# Substitutions in a minibinder against acetyltransferase YpeA

The target is acetyltransferase YpeA.

Target sequence: MDDLRIRAAGPADLDAVLAFWKVAAEGVSISDDRDGVAGLVARDPGALLLAESAGGGLAGTVIAGFDGWRCHLYRLAVHPELRRRGVGTALLAAAEERFVRLGGRRADAMVLDRNTAAHPAWRAAGYAPERQWSRWVRPLAP

Starting binder sequence: QEDVTLSTKELILYLLSRALELLLERAKKQGKSEEERRAIFKAYTDRYAKYFSPEERKELEKELFAQ

The predicted pose of the binder on its target:
């Protein structure tokens, strides 16, 4: 399987995306519920990108979020059985094309420190850790 | 769905080429010199050298700087 298509998610895709993240995504996000993802798609129709294999199955996702100033990658996830086939690279290329088109100048991603196997791929794509910062978090609702 | 389906390698090259074109257009609108824009081209294609053969680099460079 060598053919791939990337498109923006619509409301009809939400159930499939949520199910996909249960098997393919790392970490936990308070924005992974259906209402949160629906809000994302409604506010920014081009941000949630889906990679689909030739058979129509979901091969991967990325959220290419642009807040008007900064570019943020979330939920870059590839189906476990389709890893190392360029799906992640294709999704990242699509996100970067989107960010540049929207006027973005810098993109960031949250990469798990313990996921050392992923670090060379992020560096090859031009990302580097910024160690002078830490992420401080406050839940806004239980 | 009306989108064209490509091999994964073809899709990556297409998307990277699109992003590079947009970066160079932005640099030109910002007043960057040809030397500065060629530096952007080189840095980008070097980063993604696995997807840009030498022949593809030459062809793309000719297209993007042919004005």
């Amino acid at each position: 399987m060598d053919d791939l298509r990337i498109r923006a998610a619509g409301p009809a895709d939400l159930d499939a995306v949520l199910a996909f993240w249960k098997v393919a995504a790392e970490g936990v996000s308070i924005s992974d519920d259906r209402d949160g993802v629906a809000g994302l798609v409604a506010r920014d129709p081009g941000a949630l990108l889906l990679a689909e294999s030739a058979g129509g199955g979901l091969a991967g996702t990325v959220i290419a979020g642009f807040d008007g100033w900064r570019c943020h990658l979330y939920r870059l996830a590839v189906h476990p059985e389709l890893r190392r086939r360029g799906v992640g690279t294709a999704l990242l290329a699509a996100a970067e094309e989107r960010f540049v088109r929207l006027g973005g100048r810098r993109a960031d991603a949250m990469v798990l420190d313990r996921n050392t196997a992923a670090h060379p791929a992020w560096r090859a794509a031009g990302y580097a850790p910024e160690r002078q910062w830490s992420r401080w978090v406050r839940p806004l609702a239980p | 769905q009306e989108d064209v389906t490509l091999s994964t390698k073809e899709l990556i090259l297409y998307l990277l080429s699109r992003a590079l074109e947009l970066l160079l257009e932005r640099a030109k609108k910002q007043g960057k010199s040809e030397e500065e824009r060629r530096a952007i081209f080189k840095a980008y294609t070097d980063r993604y050298a696995k997807y840009f053969s030498p022949e593809e680099r030459k062809e793309l460079e000719k297209e993007l700087f042919a004005q």

All structures and binding effects described here are computed, not measured.

## Design 1: R26E

The binder's Arg26, in its first helix, hydrogen-bonds to the backbone of target Gly104. With glutamate there, predicted binding is much weaker than for the starting design, our baseline. No reliable bound arrangement emerges, plausibly because glutamate cannot donate a hydrogen bond to a backbone carbonyl.

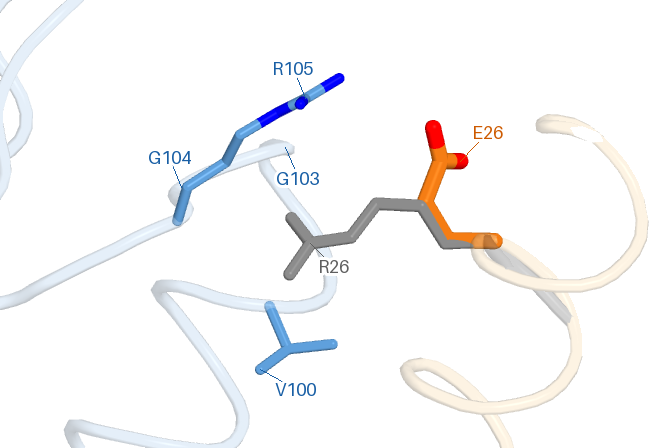
R26E near target Val100, Gly103, Gly104 and Arg105, with the old side chain gray, the new one orange and target residues blue. Only one of the repeated predictions is pictured each time, with dashes for its possible hydrogen bonds; a bond that most other predictions lack is treated as absent in the text.

## Design 2: L6Y

Leu6, in the binder's opening loop, forms a backbone-to-backbone hydrogen bond with target Leu4. Tyrosine leaves predicted affinity essentially unchanged, and the baseline stays. The bond persists, as suits a contact that does not use the side chain.

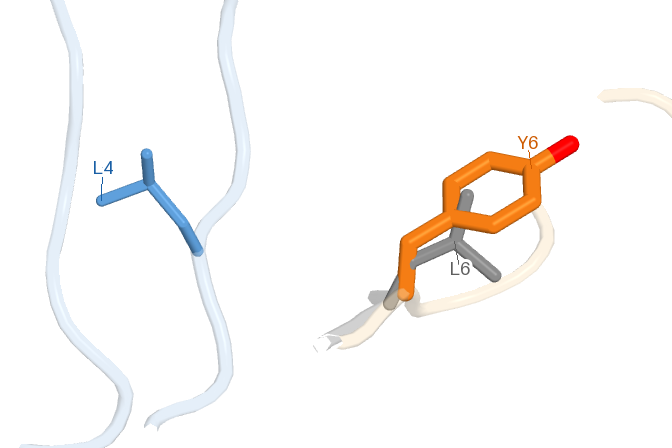
L6Y beside target Leu4.

## Design 3: R26Y

Tyrosine now replaces the binder arginine that bonds to target Gly104. Predicted affinity decreases. The ring rests against target Arg105, but the hydrogen bond is gone, as is binder Arg47's contact with target Gly126. Packing seems a poor replacement for arginine's polar bond.

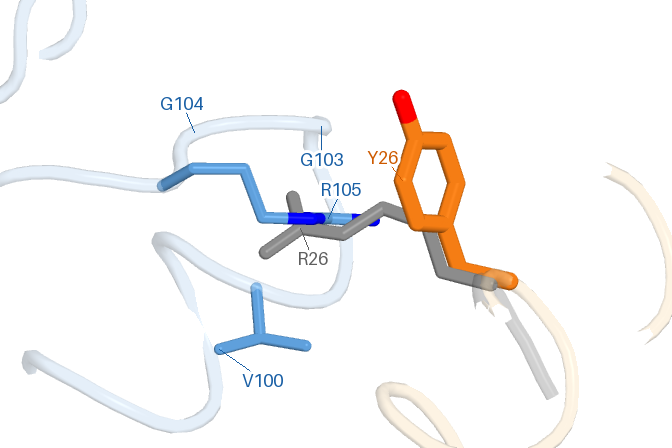
R26Y near target Val100, Gly103, Gly104 and Arg105.

## Design 4: L15V

Leu15, in the binder's first helix, lies against target Ala93 and Ala94. Valine is expected to reduce affinity sharply, and the complex cannot be modelled with confidence. Valine branches at its beta carbon, next to the backbone, which may strain the helix or crowd the target surface.

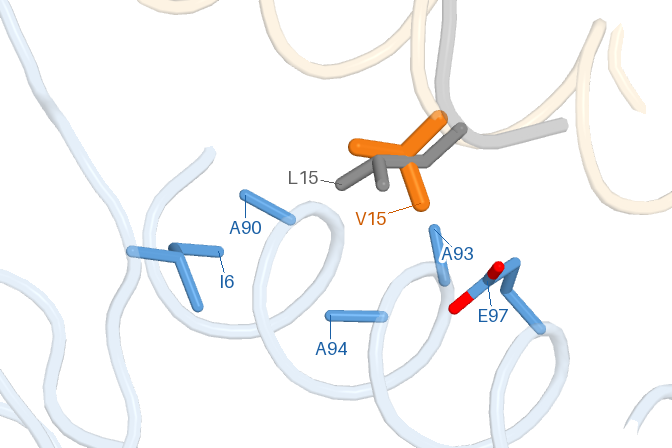
L15V among target Ile6, Ala90, Ala93, Ala94 and Glu97.

## Design 5: R47V

Arg47, in the binder's second helix, touches target Gly126. The valine variant is far inferior by the score and has no dependable pose. So modest a contact does not explain the size of the loss.

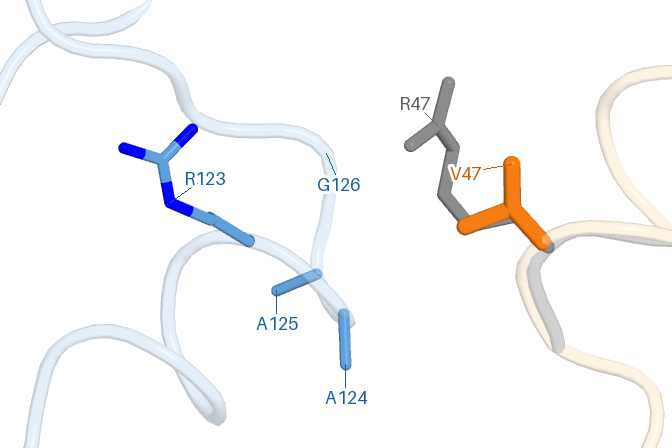
R47V, overlaid on the baseline pose, near target Arg123, Ala124, Ala125 and Gly126.

## Design 6: Q1H, L15I and R18H

In the binder, Gln1 grazes target Arg5 and Leu15 meets target Ala93 and Ala94. Binder Arg18 forms a salt bridge with target Glu97 while lying near the like-charged Arg101. Together, the three substitutions are expected to hurt binding.

His1 makes no lasting contact, Ile15 adds Glu97 to its neighbors, and His18 hydrogen-bonds to Glu97. The lost salt bridge or another beta-branched residue at position 15 could be responsible, but their effects cannot be separated.

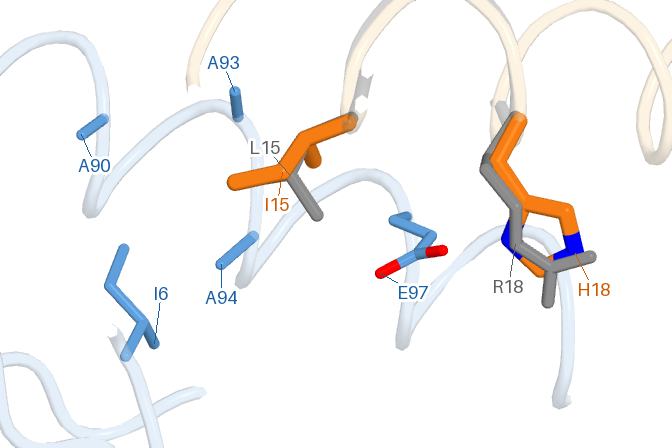
L15I and R18H with target Ile6, Ala90, Ala93, Ala94 and Glu97.

## Design 7: I12W

The binder's Ile12 sits against Thr89 and Ala90 on a target helix. Tryptophan makes predicted binding far weaker, with no convincing placement of the binder. Its large ring probably cannot fit between the two helices.

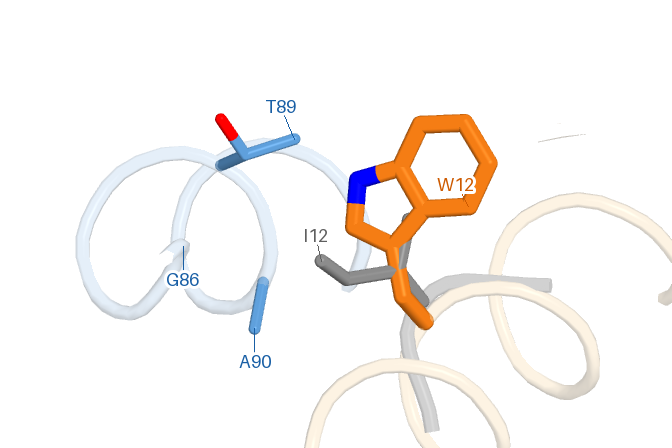
I12W facing target Gly86, Thr89 and Ala90.

## Design 8: L16I

Binder Leu16 contacts target Ala93. Isoleucine is expected to make little difference, so it is not retained. It has no steady target contact, while binder Arg47 trades Gly126 for a salt bridge to Glu96 and a hydrogen bond to the Ala125 backbone, and binder Tyr48 reaches Thr89. The original contact may be dispensable, or these gains may offset its loss.

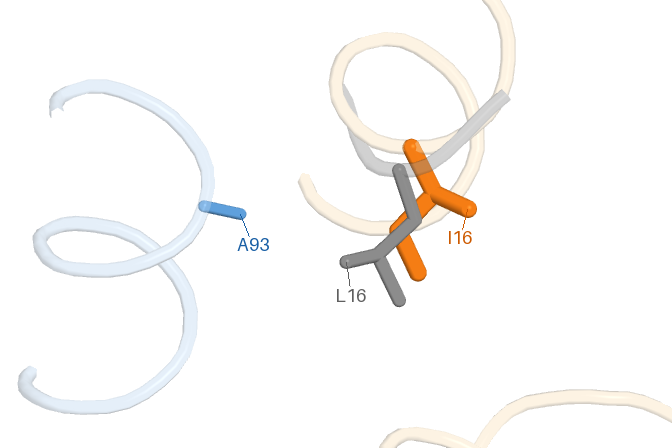
L16I beside target Ala93.

## Design 9: L15S

Serine replaces the binder leucine lying over target Ala93 and Ala94. Predicted affinity increases, and this design becomes the baseline.

Ser15 keeps only the Ala93 contact. Elsewhere in the binder, Tyr48 gains packing against target Glu96, while Leu22 loses Val100 and Arg47 loses Gly126. A small, unbranched side chain may let the helices settle together more comfortably, which would also fit the result with valine.

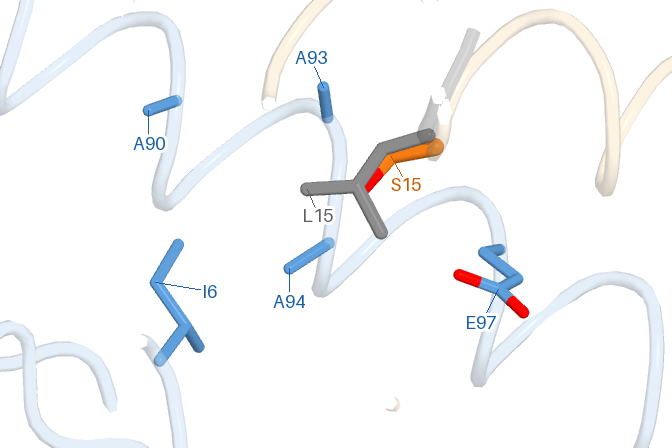
L15S among target Ile6, Ala90, Ala93, Ala94 and Glu97.

## Design 10: E2L, S7E and R26F

Binder Glu2 has no stable partner, and Ser7 brushes target Asp2 and Asp3. In this baseline, binder Arg26 hydrogen-bonds to the backbones of target Val100 and Gly104 and touches Gly103. The combination is expected to reduce affinity greatly and yields no trustworthy complex. Phenylalanine cannot make arginine's bonds, and Glu7 may repel the two aspartates, though neither effect is isolated.

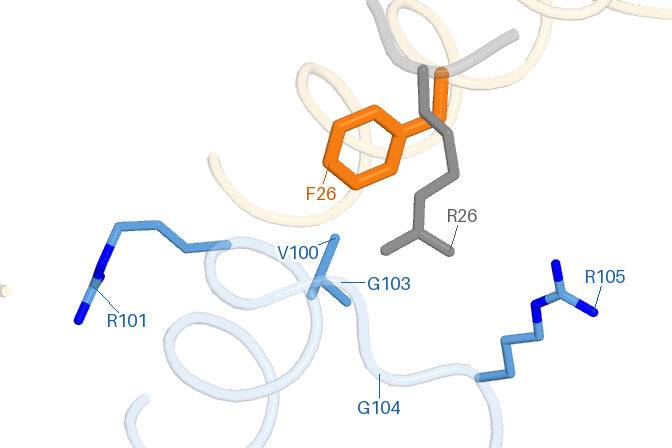
R26F near target Val100, Arg101, Gly103, Gly104 and Arg105.

## Design 11: D3A

The binder's loop residue Asp3 makes only glancing contact with target Arg5. With alanine, predicted binding is weaker. Ala3 packs against Arg5, but probably gives up a useful attraction between opposite charges.

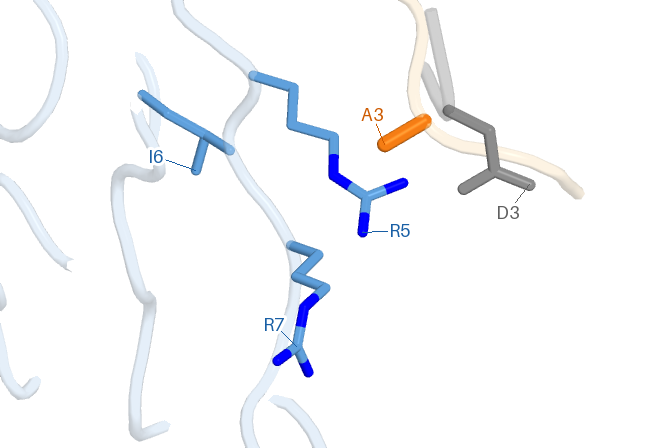
D3A beside target Arg5, Ile6 and Arg7.

## Design 12: L22Y

Leu22, farther along the binder's first helix, touches target Arg101. Tyrosine is expected to enhance affinity and joins Ser15 in the baseline.

Tyr22 spans both Val100 and Arg101, and its broad ring may cover their nonpolar portions more fully. Binder Ala19 also gains contact with target Glu96, while binder Tyr51 leaves Thr89.

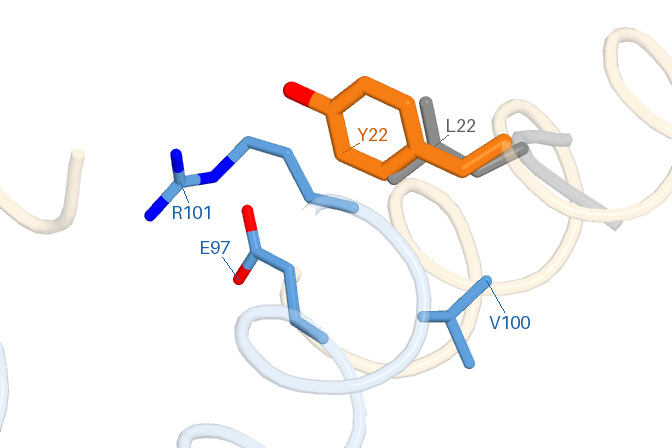
L22Y with target Glu97, Val100 and Arg101.

## Design 13: R47E

Binder Arg47 now only skims target Glu96. On reversing its charge, predicted affinity decreases steeply and the pose becomes uncertain. Repulsion from Glu96 may contribute, but neutral valine also fared badly, suggesting that arginine itself supplies something the contacts do not reveal.

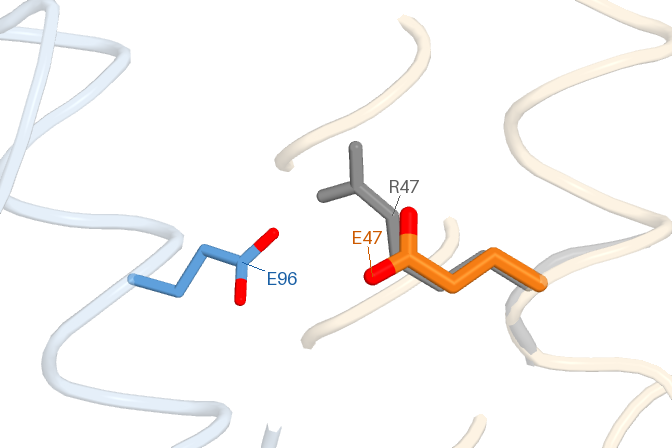
R47E, overlaid on the baseline pose, near target Glu96.

## Design 14: I12M

Methionine replaces the binder isoleucine that meets target Thr89 and Ala90. This design is inferior by the score. Met12 keeps both contacts and adds Ala93, and binder Leu11 gains Ala90. As with tryptophan, the site seems to prefer isoleucine's compact shape to extra reach.

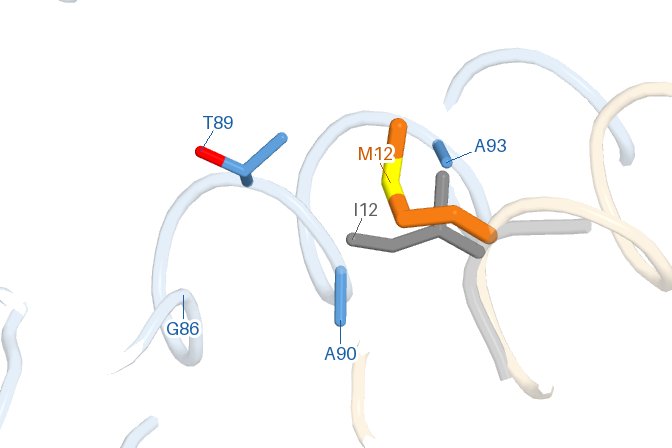
I12M facing target Gly86, Thr89, Ala90 and Ala93.

## Design 15: L11Y

Binder Leu11 nestles against Leu4 and Ile6 on a target strand. Tyrosine is expected to hurt binding. It retains only Ile6, suggesting that a flat ring fits this aliphatic patch less well.

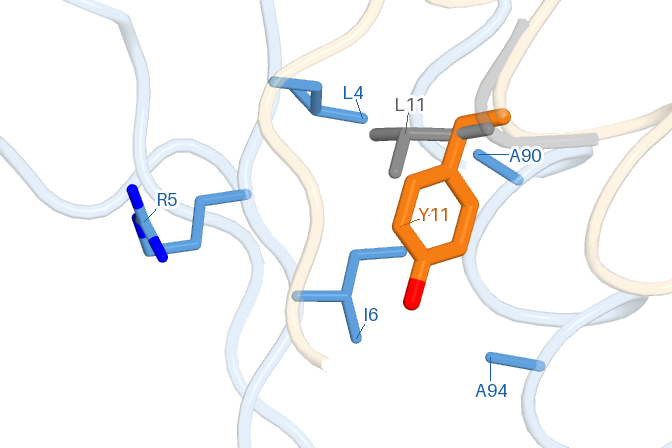
L11Y among target Leu4, Arg5, Ile6, Ala90 and Ala94.

## Design 16: L16A, R18K and Y22M

Along the binder helix, Leu16 touches target Ala93, Arg18 forms a salt bridge with Glu97, and Tyr22 covers Val100 and Arg101. Predicted binding is about the same after all three substitutions, and the baseline stands.

Ala16 loses its contact, Lys18 touches Glu97 without the salt bridge, and Met22 keeps both partners. Binder Thr8 gains target Val87, binder Tyr48 shifts its packing from Glu96 to Thr89 and Ala93, and binder Ala19 loses Glu96. Gains and losses may cancel.

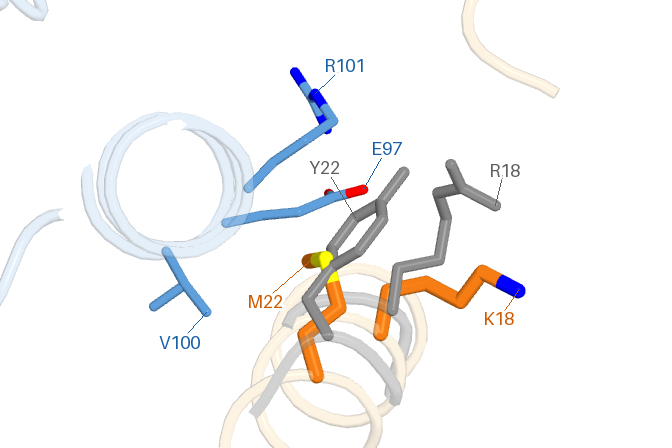
Y22M and R18K with target Glu97, Val100 and Arg101.

## Design 17: E2I

Glu2, near the binder's N-terminus, has no persistent target contact. Isoleucine leaves predicted affinity roughly level and is not adopted. It merely brushes target Ile6, probably burying too little surface to matter.

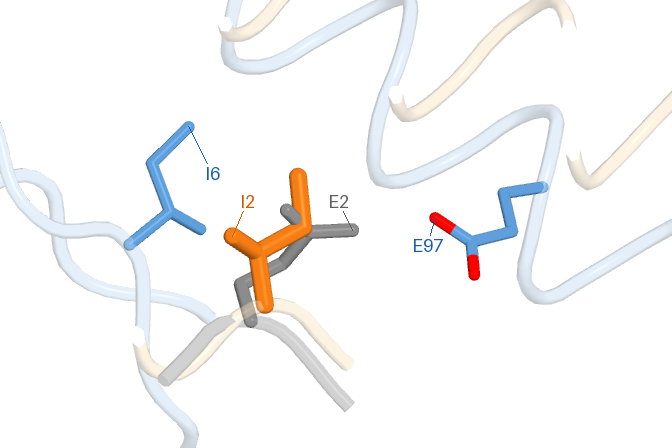
E2I near target Ile6 and Glu97.

## Design 18: T5S, L16Y and R47H

Binder Thr5 rests on target Asp3 and Leu4, binder Leu16 touches Ala93, and binder Arg47 lightly contacts Glu96. Predicted binding is much weaker for this combination, and no clear binding mode is found. Losing Arg47 is a plausible cause given the earlier results, though the other two substitutions may contribute.

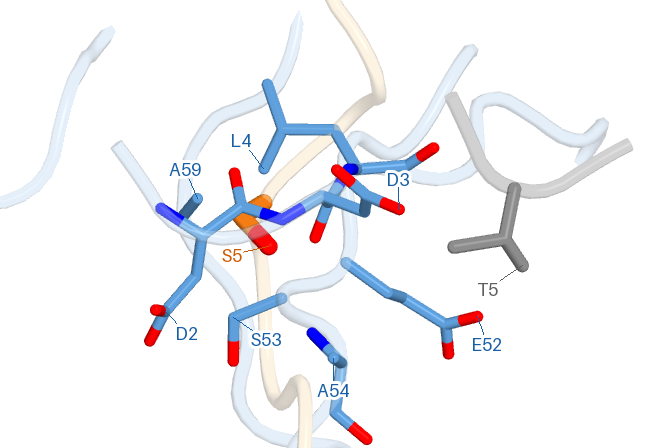
T5S, overlaid on the baseline pose, near target Asp2, Asp3, Leu4, Glu52, Ser53, Ala54 and Ala59.

## Design 19: E2A, T8I and A19S

Binder Glu2 lacks a steady partner, Thr8 lies against target Leu4 and Gly86, and Ala19 meets target Glu96 and Glu97. This set is expected to help binding, and all three substitutions enter the baseline.

Ile8 keeps both contacts, adds Arg85, and forms a backbone hydrogen bond with target Asp2. Ala2 remains unengaged, and Ser19 only grazes Glu96, Glu97 and Val100. Binder Leu16 loses Ala93, and binder Tyr44 and Tyr48 lose hydrogen bonds to Glu96. Better nonpolar packing at position 8 could explain the gain, but no variant tests it alone.

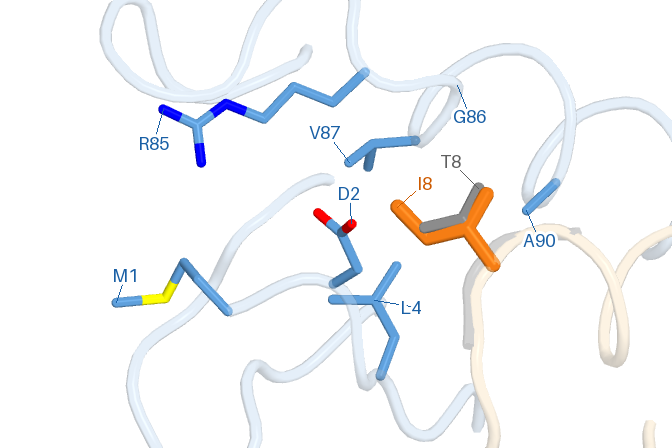
T8I among target Met1, Asp2, Leu4, Arg85, Gly86, Val87 and Ala90.

## The resulting binder

Design 19 is the best overall, carrying E2A, T8I, L15S, A19S and L22Y. Its interface is modelled with confidence, and its predicted binding is far stronger than that of the starting design.

Final binder sequence: QADVTLSIKELILYSLSRSLEYLLERAKKQGKSEEERRAIFKAYTDRYAKYFSPEERKELEKELFAQ

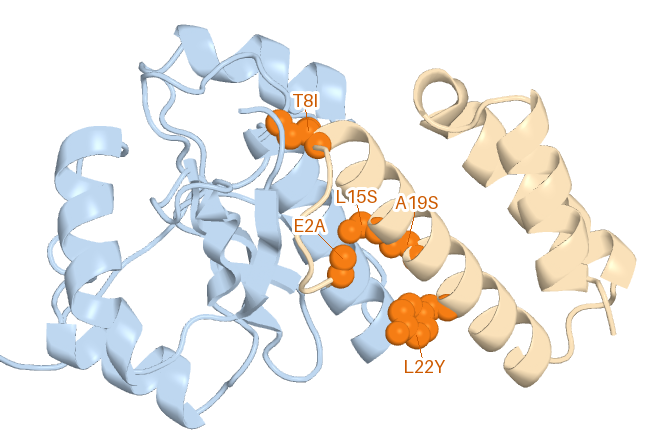
The final complex, with the target pale blue, the binder pale orange and side chains that differ from the start as orange spheres.

## What the predictions favor against YpeA

The binder's opening loop and first helix carry the interface. Binder positions 6 and 8 make backbone hydrogen bonds to target Leu4 and Asp2, and an acidic residue is favored at position 3, which finally forms a salt bridge with target Arg5. Aliphatic side chains suit binder positions 8, 11 and 12, covering target Leu4, Ile6, Gly86, Thr89 and Ala90, although the evidence for Ile8 comes from a combination.

Binder position 15 favors small, unbranched serine, which in the final model touches target Ala93 and hydrogen-bonds to Glu97. Binder Arg18 pairs with the same glutamate, though its need is never tested alone. Tyrosine at position 22 covers target Val100 and Arg101, with binder Leu23 also on Val100. Arginine is favored at position 26, where it bonds to the target backbone at Val100 and Gly104, and at position 47, although the final model shows no steady contact there.

The predictions argue against aromatic rings at binder positions 11 and 12, methionine at 12, beta-branching at 15, removing the charge at 3, and replacing Arg26 or Arg47. Positions 2, 6 and 16 appear more tolerant.